# Building a minibinder against a polyketide cyclase, one mutation at a time

The surface to cover here is a mostly greasy one. It belongs to a polyketide cyclase from Pseudomonadota, and it combines the edge of a few strands, the loops next to them and one face of a helix. Proline, leucine and aromatic side chains dominate, glycines leave some stretches of bare backbone, and a couple of lysines add positive charge around the rim.

Target sequence: MFIWNYSEEVITDATPEQIWAMWQDVSSWPCWDKELQWVRLNGNFTKGSTGRMKSVGGPEVDFTLSHVEPLRSFSDVAKLPLTTLVFDHEYITPPDENVPARIRHAVTMTGWLAPVFGYLIGSKIKNHLRDAMKELSRRALIDDKTIR

In that chain, the strand and loop part includes F2, G57, P59, L80, P81 and L82. W112 and L113 lead into the helix, which offers P115, V116, F117, Y119, L120, I121 and K124.

The binder is a 72-residue minibinder with three helices joined by loops.

Starting binder: FEYDAENLTDEQFDEIVDFLVQFGDDFPDLDALIERLREERDRGEISEIEFRVLKEILERLGRKRAAAAAAQ

Computed backbone of the complex, before any changes:
Amino acid sequence: MFIWNYSEEVITDATPEQIWAMWQDVSSWPCWDKELQWVRLNGNFTKGSTGRMKSVGGPEVDFTLSHVEPLRSFSDVAKLPLTTLVFDHEYITPPDENVPARIRHAVTMTGWLAPVFGYLIGSKIKNHLRDAMKELSRRALIDDKTIR
Amino acid sequence: FEYDAENLTDEQFDEIVDFLVQFGDDFPDLDALIERLREERDRGEISEIEFRVLKEILERLGRKRAAAAAAQ
Repeated sequence: MFIWNYSEEVITDATPEQIWAMWQDVSSWPCWDKELQWVRLNGNFTKGSTGRMKSVGGPEVDFTLSHVEPLRSFSDVAKLPLTTLVFDHEYITPPDENVPARIRHAVTMTGWLAPVFGYLIGSKIKNHLRDAMKELSRRALIDDKTIR
Repeated sequence: FEYDAENLTDEQFDEIVDFLVQFGDDFPDLDALIERLREERDRGEISEIEFRVLKEILERLGRKRAAAAAAQ
């Protein structure tokens, strides 16, 4: 059984509420994550809710919200052939008010085909994750100020 | 119980390959991945069984992609 993982952290001026608004608006994820064509969630943004997503150039994949802690973190899990794919998302508030907040996104693949998915799609993840997170942070500030 | 890689059926291989082919051209360098996996097997970082299963999946994927390209 194999593990492949990658994570990024970016500094954000957005508040936990502004980031959470972006995370829970699942259908809007392709606006800041250009590797996604579309995403749908069935029901509320709560643990156990299921959804479906399609990556650009890839297949439709079912997922489940495995962890939801409002204003702080959530995770979703997708099943790939012989591989479990987990996305973790966290808002990090440092103890020192002079240190800026950060957001962290982490991708973990576990299973027999994790090396294959890591090799085959790992460069796309490594090349695009940080930019997607920067765009998420930028939109959290702009869109929240324009939506009443 | 380790998941029994030696007993994967042709149907299971076909299902895995059919899923992988949906990623299209996103996976262009399968020979390089097989060579990397061979090196890991030679170093003892993966088992012979693990290498054989992964290699078989990638070779089937490569043949399916080559057949699709020839049909163009």

Its predicted placement on the target is too uncertain to read contacts from. Each round makes one mutation in the best design so far, which I call the parent. Structures and outcomes alike, whether up, down or flat, are computed estimates, not measurements, so nobody knows yet whether any of these designs really binds.

## L30F

L30 sits early in the binder's second helix. With no trustworthy pose for the parent, there is no telling what this leucine touches, if anything. The mutation swaps it for a larger, aromatic side chain that is still nonpolar.

L30F in the binder: predicted to weaken binding to the target. The starting design stays the parent.

The variant has no reliable pose either, so the contacts can't explain the drop. All that can be said is that extra bulk at this position isn't rewarded.

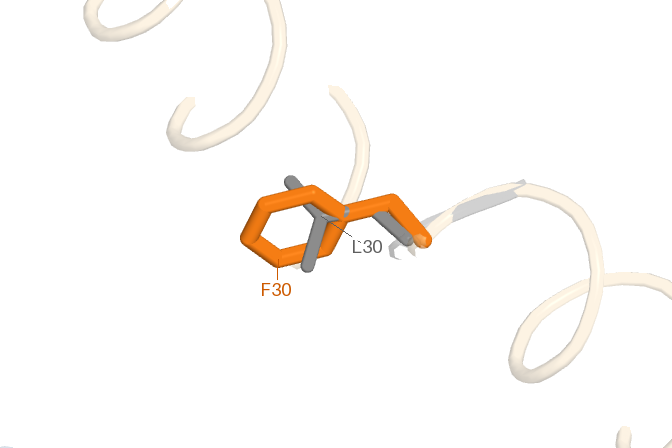
Close-up of L30F, with the old side chain in gray, the new one in orange and the old binder laid onto the new pose; no target residue is close enough to be drawn. Dashes in these pictures mark polar contacts in a single prediction; some don't hold up in repeat predictions, and the text doesn't count them.

## L37Y

L37 is further along the same helix, and its contacts in the parent are just as unreadable. Tyrosine brings an aromatic ring plus a hydroxyl group that can hydrogen-bond.

The predicted binding call for L37Y against the target is a gain, and a large one. The variant becomes the parent.

Now there is a pose worth reading. Y37 lies against the target's P115, and its side chain hydrogen-bonds to the backbone of that same residue. A likely reason for the gain is that tyrosine does two jobs at once here: its ring suits a proline, and its hydroxyl satisfies a polar backbone group.

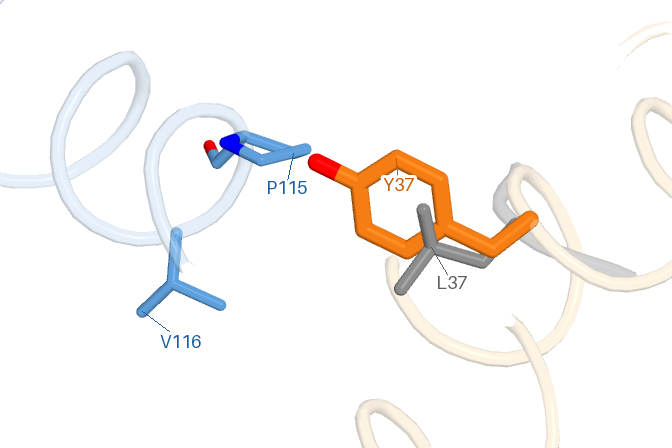
Close-up of L37Y, with the target's P115 and V116 drawn.

## Y3Q

Y3 is in the loop at the start of the binder, where it rests on the target's P81 and L82. Glutamine is polar and has no ring.

Introduced into this binder, Y3Q is predicted to be a severe setback for binding. The parent is unchanged.

Q3 keeps only a marginal contact with the target's L82. The damage spreads, too: the binder's F1 comes away from L80 and P81, and its E6 comes away from W112. The probable cause is that a polar side chain is a poor replacement for an aromatic one against proline and leucine, and the neighboring contacts go with it.

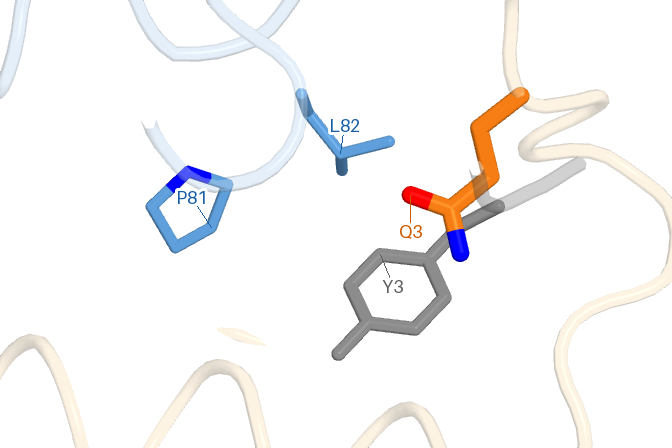
Close-up of Y3Q, with the target's P81 and L82 drawn.

## F23N

F23 is in the loop after the binder's first helix. It is well buried in the parent's interface, touching the target's P59, F117, L120 and I121. Asparagine is smaller and polar.

The modelled grip of the F23N variant on the target loosens. The parent stays as it was.

N23 still contacts P59 but loses the other three. Elsewhere, the binder's Q22 loses P59, its L33 loses Y119, and the salt bridge between its D26 and the target's K124 disappears. The simplest inference is that a small polar group can't fill in for a phenylalanine among hydrophobic neighbors.

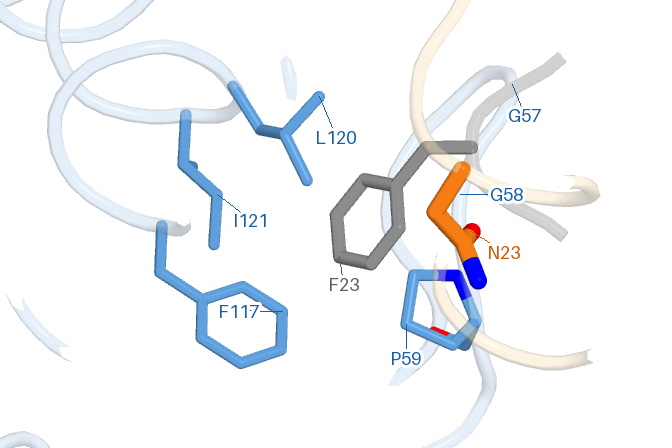
Close-up of F23N, with the target's G57, G58, P59, F117, L120 and I121 drawn.

## G24E

G24 is next door in the same loop. Having no side chain, it makes only slight contact with the target's G57. Glutamate adds length and a negative charge.

In the G24E variant, recognition of the target is predicted to be improved over the parent. It is carried forward.

E24 now sits firmly against G57, and the two residues share a hydrogen bond between their backbones, so that bond doesn't come from the new side chain. Nearby, the salt bridge to the target's K124 passes from the binder's D26 to its D25. Closer contact with G57 probably helps, though the reshuffled salt bridge makes it hard to say how much.

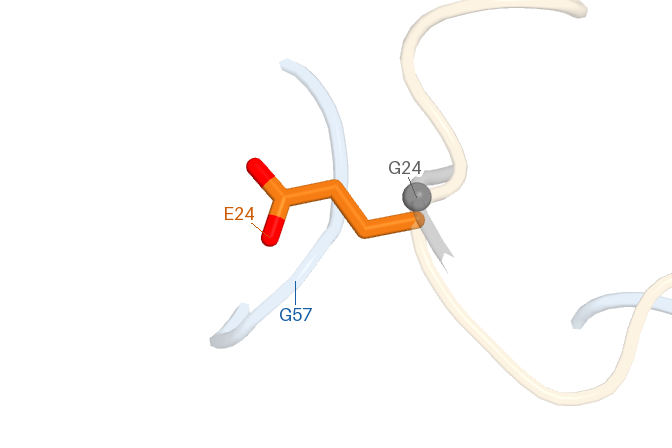
Close-up of G24E, with the target's G57 drawn.

## E40A

E40 is in the second helix, one turn on from Y37, and only grazes the target's F2. Alanine removes both the charge and most of the side chain.

If E40A were made, binding of this binder to the target would probably be improved. The variant becomes the parent.

A40 packs against F2. The binder's L33 picks up P115 and V116, and its R36 picks up P115. There is a price, as the binder's E6, I49 and V53 all lose the target's W112. On balance, a small nonpolar residue seems to suit the space beside a phenylalanine better than a charged one.

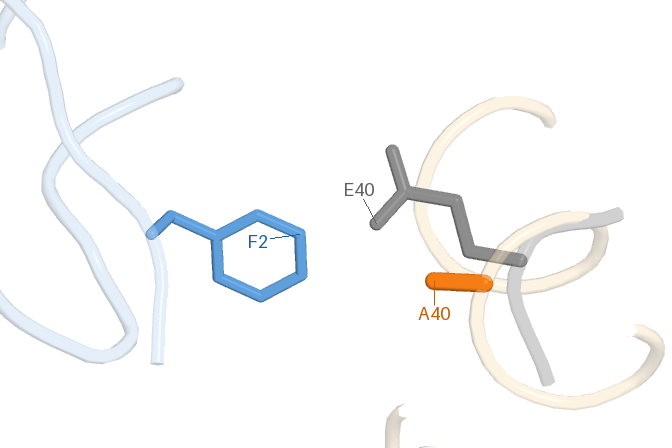
Close-up of E40A, with the old binder laid onto the new pose and the target's F2 drawn.

## F27L

F27 lies in the loop leading into the second helix. In the parent it makes no lasting contact with the target. Leucine is nonpolar as well, but lacks the ring.

F27L in the binder: predicted to leave binding to the target as is. The parent is kept.

L27 makes no lasting contact either. One greasy residue replaces another at a spot that touches little, which fits a flat result.

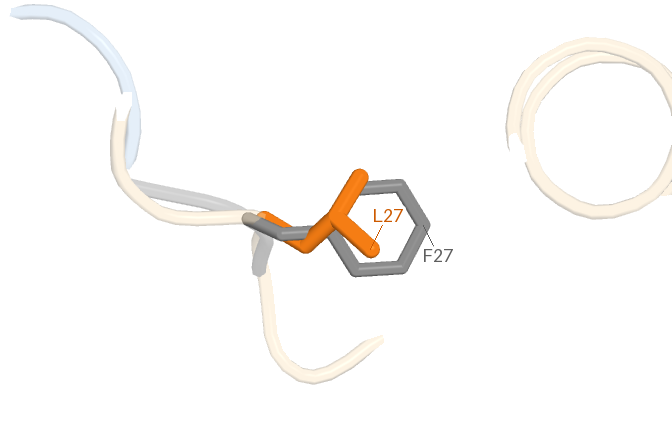
Close-up of F27L; no target residue is close enough to be drawn.

## Y37L

This round returns to position 37. In the current parent, Y37 packs on the target's F2 and P115, and its side chain hydrogen-bonds to the backbone of W112. Leucine takes away both the ring and the hydroxyl.

The predicted binding call for Y37L against the target is a loss, and a heavy one. The parent stands.

The variant has no pose that can be trusted, so its new contacts can't be listed. The result does mirror the earlier round at this position, and it suggests that nonpolar bulk alone is not enough here.

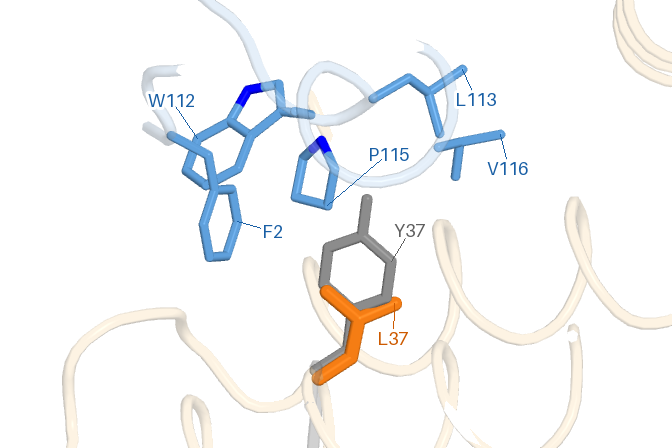
Close-up of Y37L, with the variant laid onto the earlier design's pose and the target's F2, W112, L113, P115 and V116 drawn.

## A5V

A5 is in the binder's opening loop, against the target's W112. Valine is a modest step up in size and stays nonpolar.

Introduced into this binder, A5V is predicted to be an improvement for binding. It becomes part of the parent.

V5 keeps W112 and adds the target's L82. The likely reason is simple: a little more hydrophobic surface, placed between two hydrophobic residues.

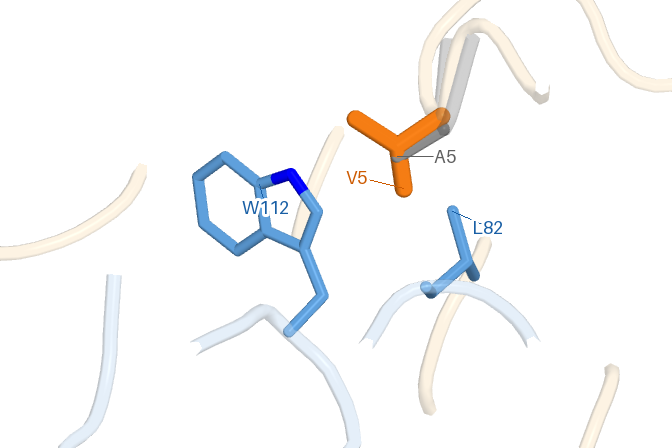
Close-up of A5V, with the target's L82 and W112 drawn.

## R36E

R36 is in the second helix, beside Y37, and lies along the target's P115. Glutamate reverses its charge and is shorter.

The modelled grip of the R36E variant on the target neither tightens nor loosens. The parent is unchanged.

E36 has only a faint contact with P115, and the binder's F27 lets go of the target's L120. Since neither loss shows up in the outcome, the charge at position 36 probably matters little to this interface.

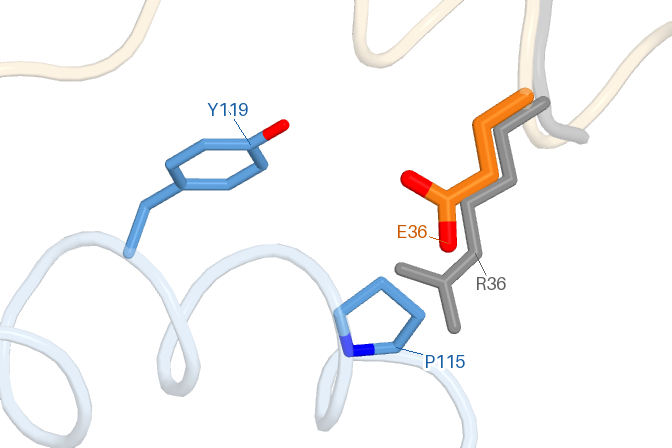
Close-up of R36E, with the target's P115 and Y119 drawn.

## E2N

E2 is the binder's second residue and has no stable contact with the target. Asparagine is shorter and uncharged.

In the E2N variant, recognition of the target is predicted to be equal to that of the parent, which therefore stays.

N2 just brushes the target's K79. Such a slight contact at the edge would not be expected to change much.

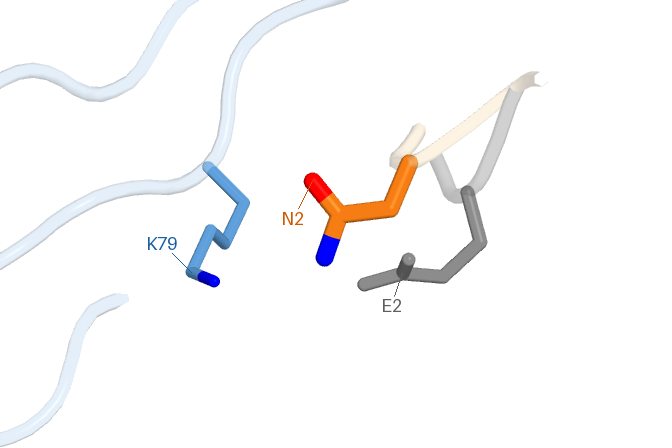
Close-up of E2N, with the target's K79 drawn.

## Y37F

Position 37 again, this time with a finer cut. Y37 still packs on the target's F2 and P115 and hydrogen-bonds through its side chain to the backbone of W112. Phenylalanine keeps the ring and drops only the hydroxyl.

If Y37F were made, binding of this binder to the target would probably be badly compromised. The parent is retained.

F37 holds on to F2 and P115 and even gains V116, but the hydrogen bond is gone. The binder's D25 also loses its contact with the target's K124. With the ring contacts intact, the missing hydroxyl is the best candidate for the loss.

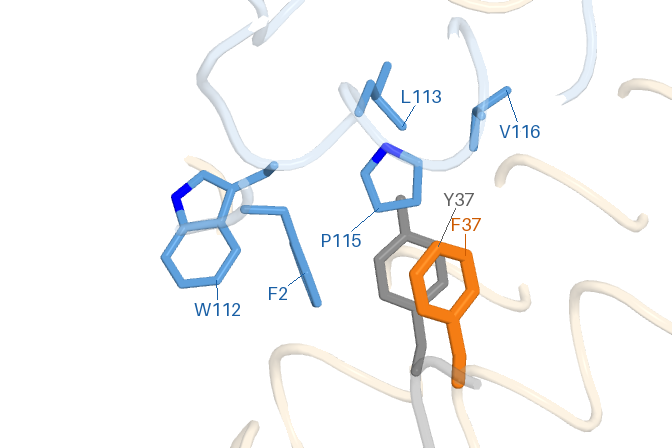
Close-up of Y37F, with the target's F2, W112, L113, P115 and V116 drawn.

## F1W

F1 opens the binder and packs on the target's L80 and P81. Tryptophan is a larger aromatic.

F1W in the binder: predicted to leave binding to the target as is. The parent carries on.

W1 keeps both contacts and adds K79. Meanwhile, the binder's Y3 loses P81 and L82, and its L33 loses Y119. The extra reach may simply be offset by what slips elsewhere.

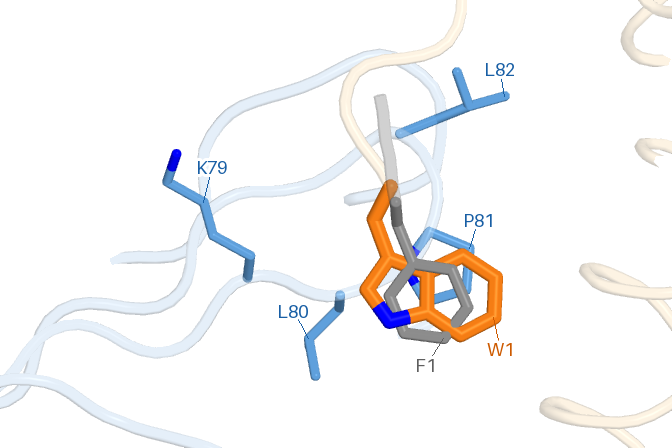
Close-up of F1W, with the target's K79, L80, P81 and L82 drawn.

## L33R

L33 is in the second helix, one turn before Y37, and packs on the target's P115, V116 and Y119. Arginine is longer and positively charged.

The predicted binding call for L33R against the target is a loss, again a large one. The parent is unchanged.

R33 still reaches Y119 but gives up P115 and V116. The binder's D25 loses K124, and its R36 loses P115. A charged side chain is probably a bad match for this nonpolar stretch of the target's helix.

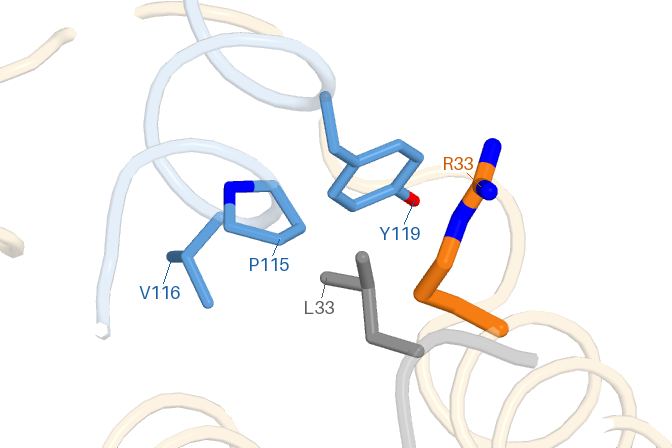
Close-up of L33R, with the target's P115, V116 and Y119 drawn.

## I46S

I46 is in the loop between the second and third helices, touching the target's F2 and W112. Serine is small and polar.

Introduced into this binder, I46S is predicted to be a neutral change for binding. The parent stays.

S46 keeps W112 and loses F2, while the binder's R36 loses P115. On contacts alone a drop would be no surprise, so the flat result is not explained by them.

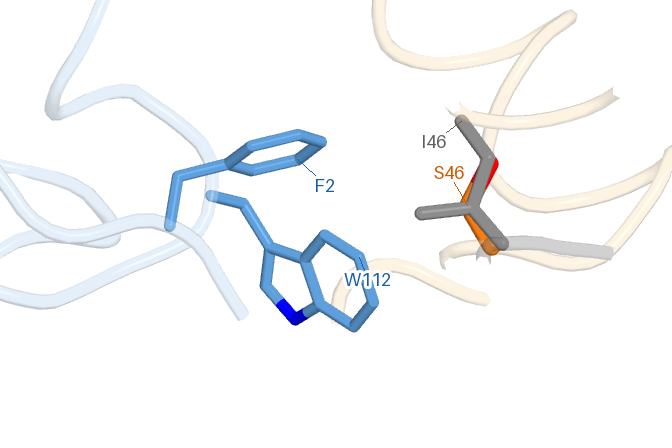
Close-up of I46S, with the target's F2 and W112 drawn.

## L20I

L20 is near the end of the first helix and packs on the target's F117. Isoleucine has the same size and greasiness in a different shape.

The modelled grip of the L20I variant on the target neither tightens nor loosens. The parent is kept.

I20 still packs on F117, though the binder's L33 loses Y119. Such a close swap would be expected to change little.

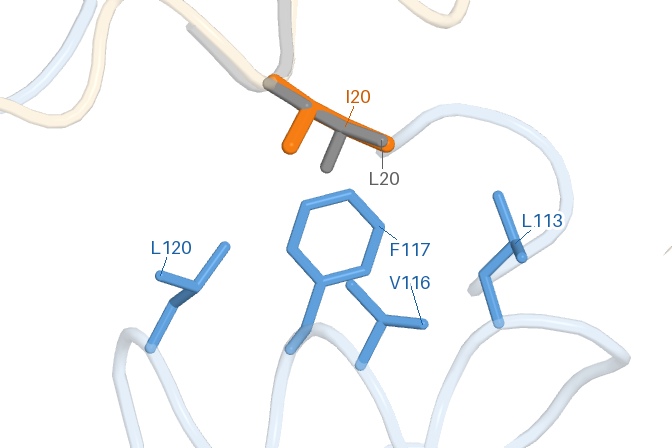
Close-up of L20I, with the target's L113, V116, F117 and L120 drawn.

## The best design

The best design is the starting binder plus L37Y, G24E, E40A and A5V. It is predicted to bind far better than the start, and its modelled interface is a confident one.

Final binder: FEYDVENLTDEQFDEIVDFLVQFEDDFPDLDALIERYREARDRGEISEIEFRVLKEILERLGRKRAAAAAAQ

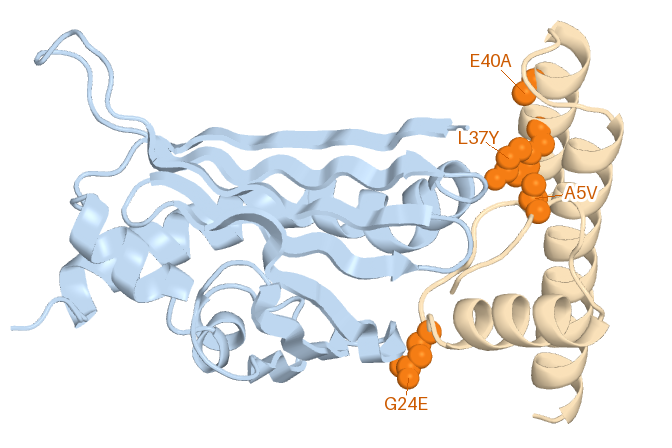
The whole final complex, with the target in pale blue, the binder in pale orange and the side chains that differ from the start as orange spheres.

## What this target wants from a binder

The predictions favor a tyrosine at position 37 above all. Leucine there does far worse, and so does phenylalanine, so the spot seems to need both a ring for the target's F2 and P115 and a hydroxyl for a backbone hydrogen bond.

Around it, they favor nonpolar side chains. Position 33 wants leucine rather than arginine against P115, V116 and Y119. Position 23 wants phenylalanine rather than asparagine among P59, F117, L120 and I121. Position 3 wants tyrosine rather than glutamine on P81 and L82. Smaller spots follow suit, with valine preferred to alanine at position 5, near L82 and W112, and alanine preferred to glutamate at position 40, beside F2.

Charge does better at the rim. Glutamate beats glycine at position 24, next to G57, and the neighboring D25 pairs with the target's K124, although D25 itself is never mutated.

Positions 1, 2, 20, 27, 36 and 46 tolerate the single swap tried at each, which makes them reasonable places to change for other reasons. F19 touches five target residues in the final model but is untested, so its importance is a guess.

What to avoid, then, is polar or charged side chains at positions 3, 23 and 33, and anything at 37 that gives up the ring or the hydroxyl. L30F also looks unfavorable, but it was judged without a reliable pose, so treat that one as a hint.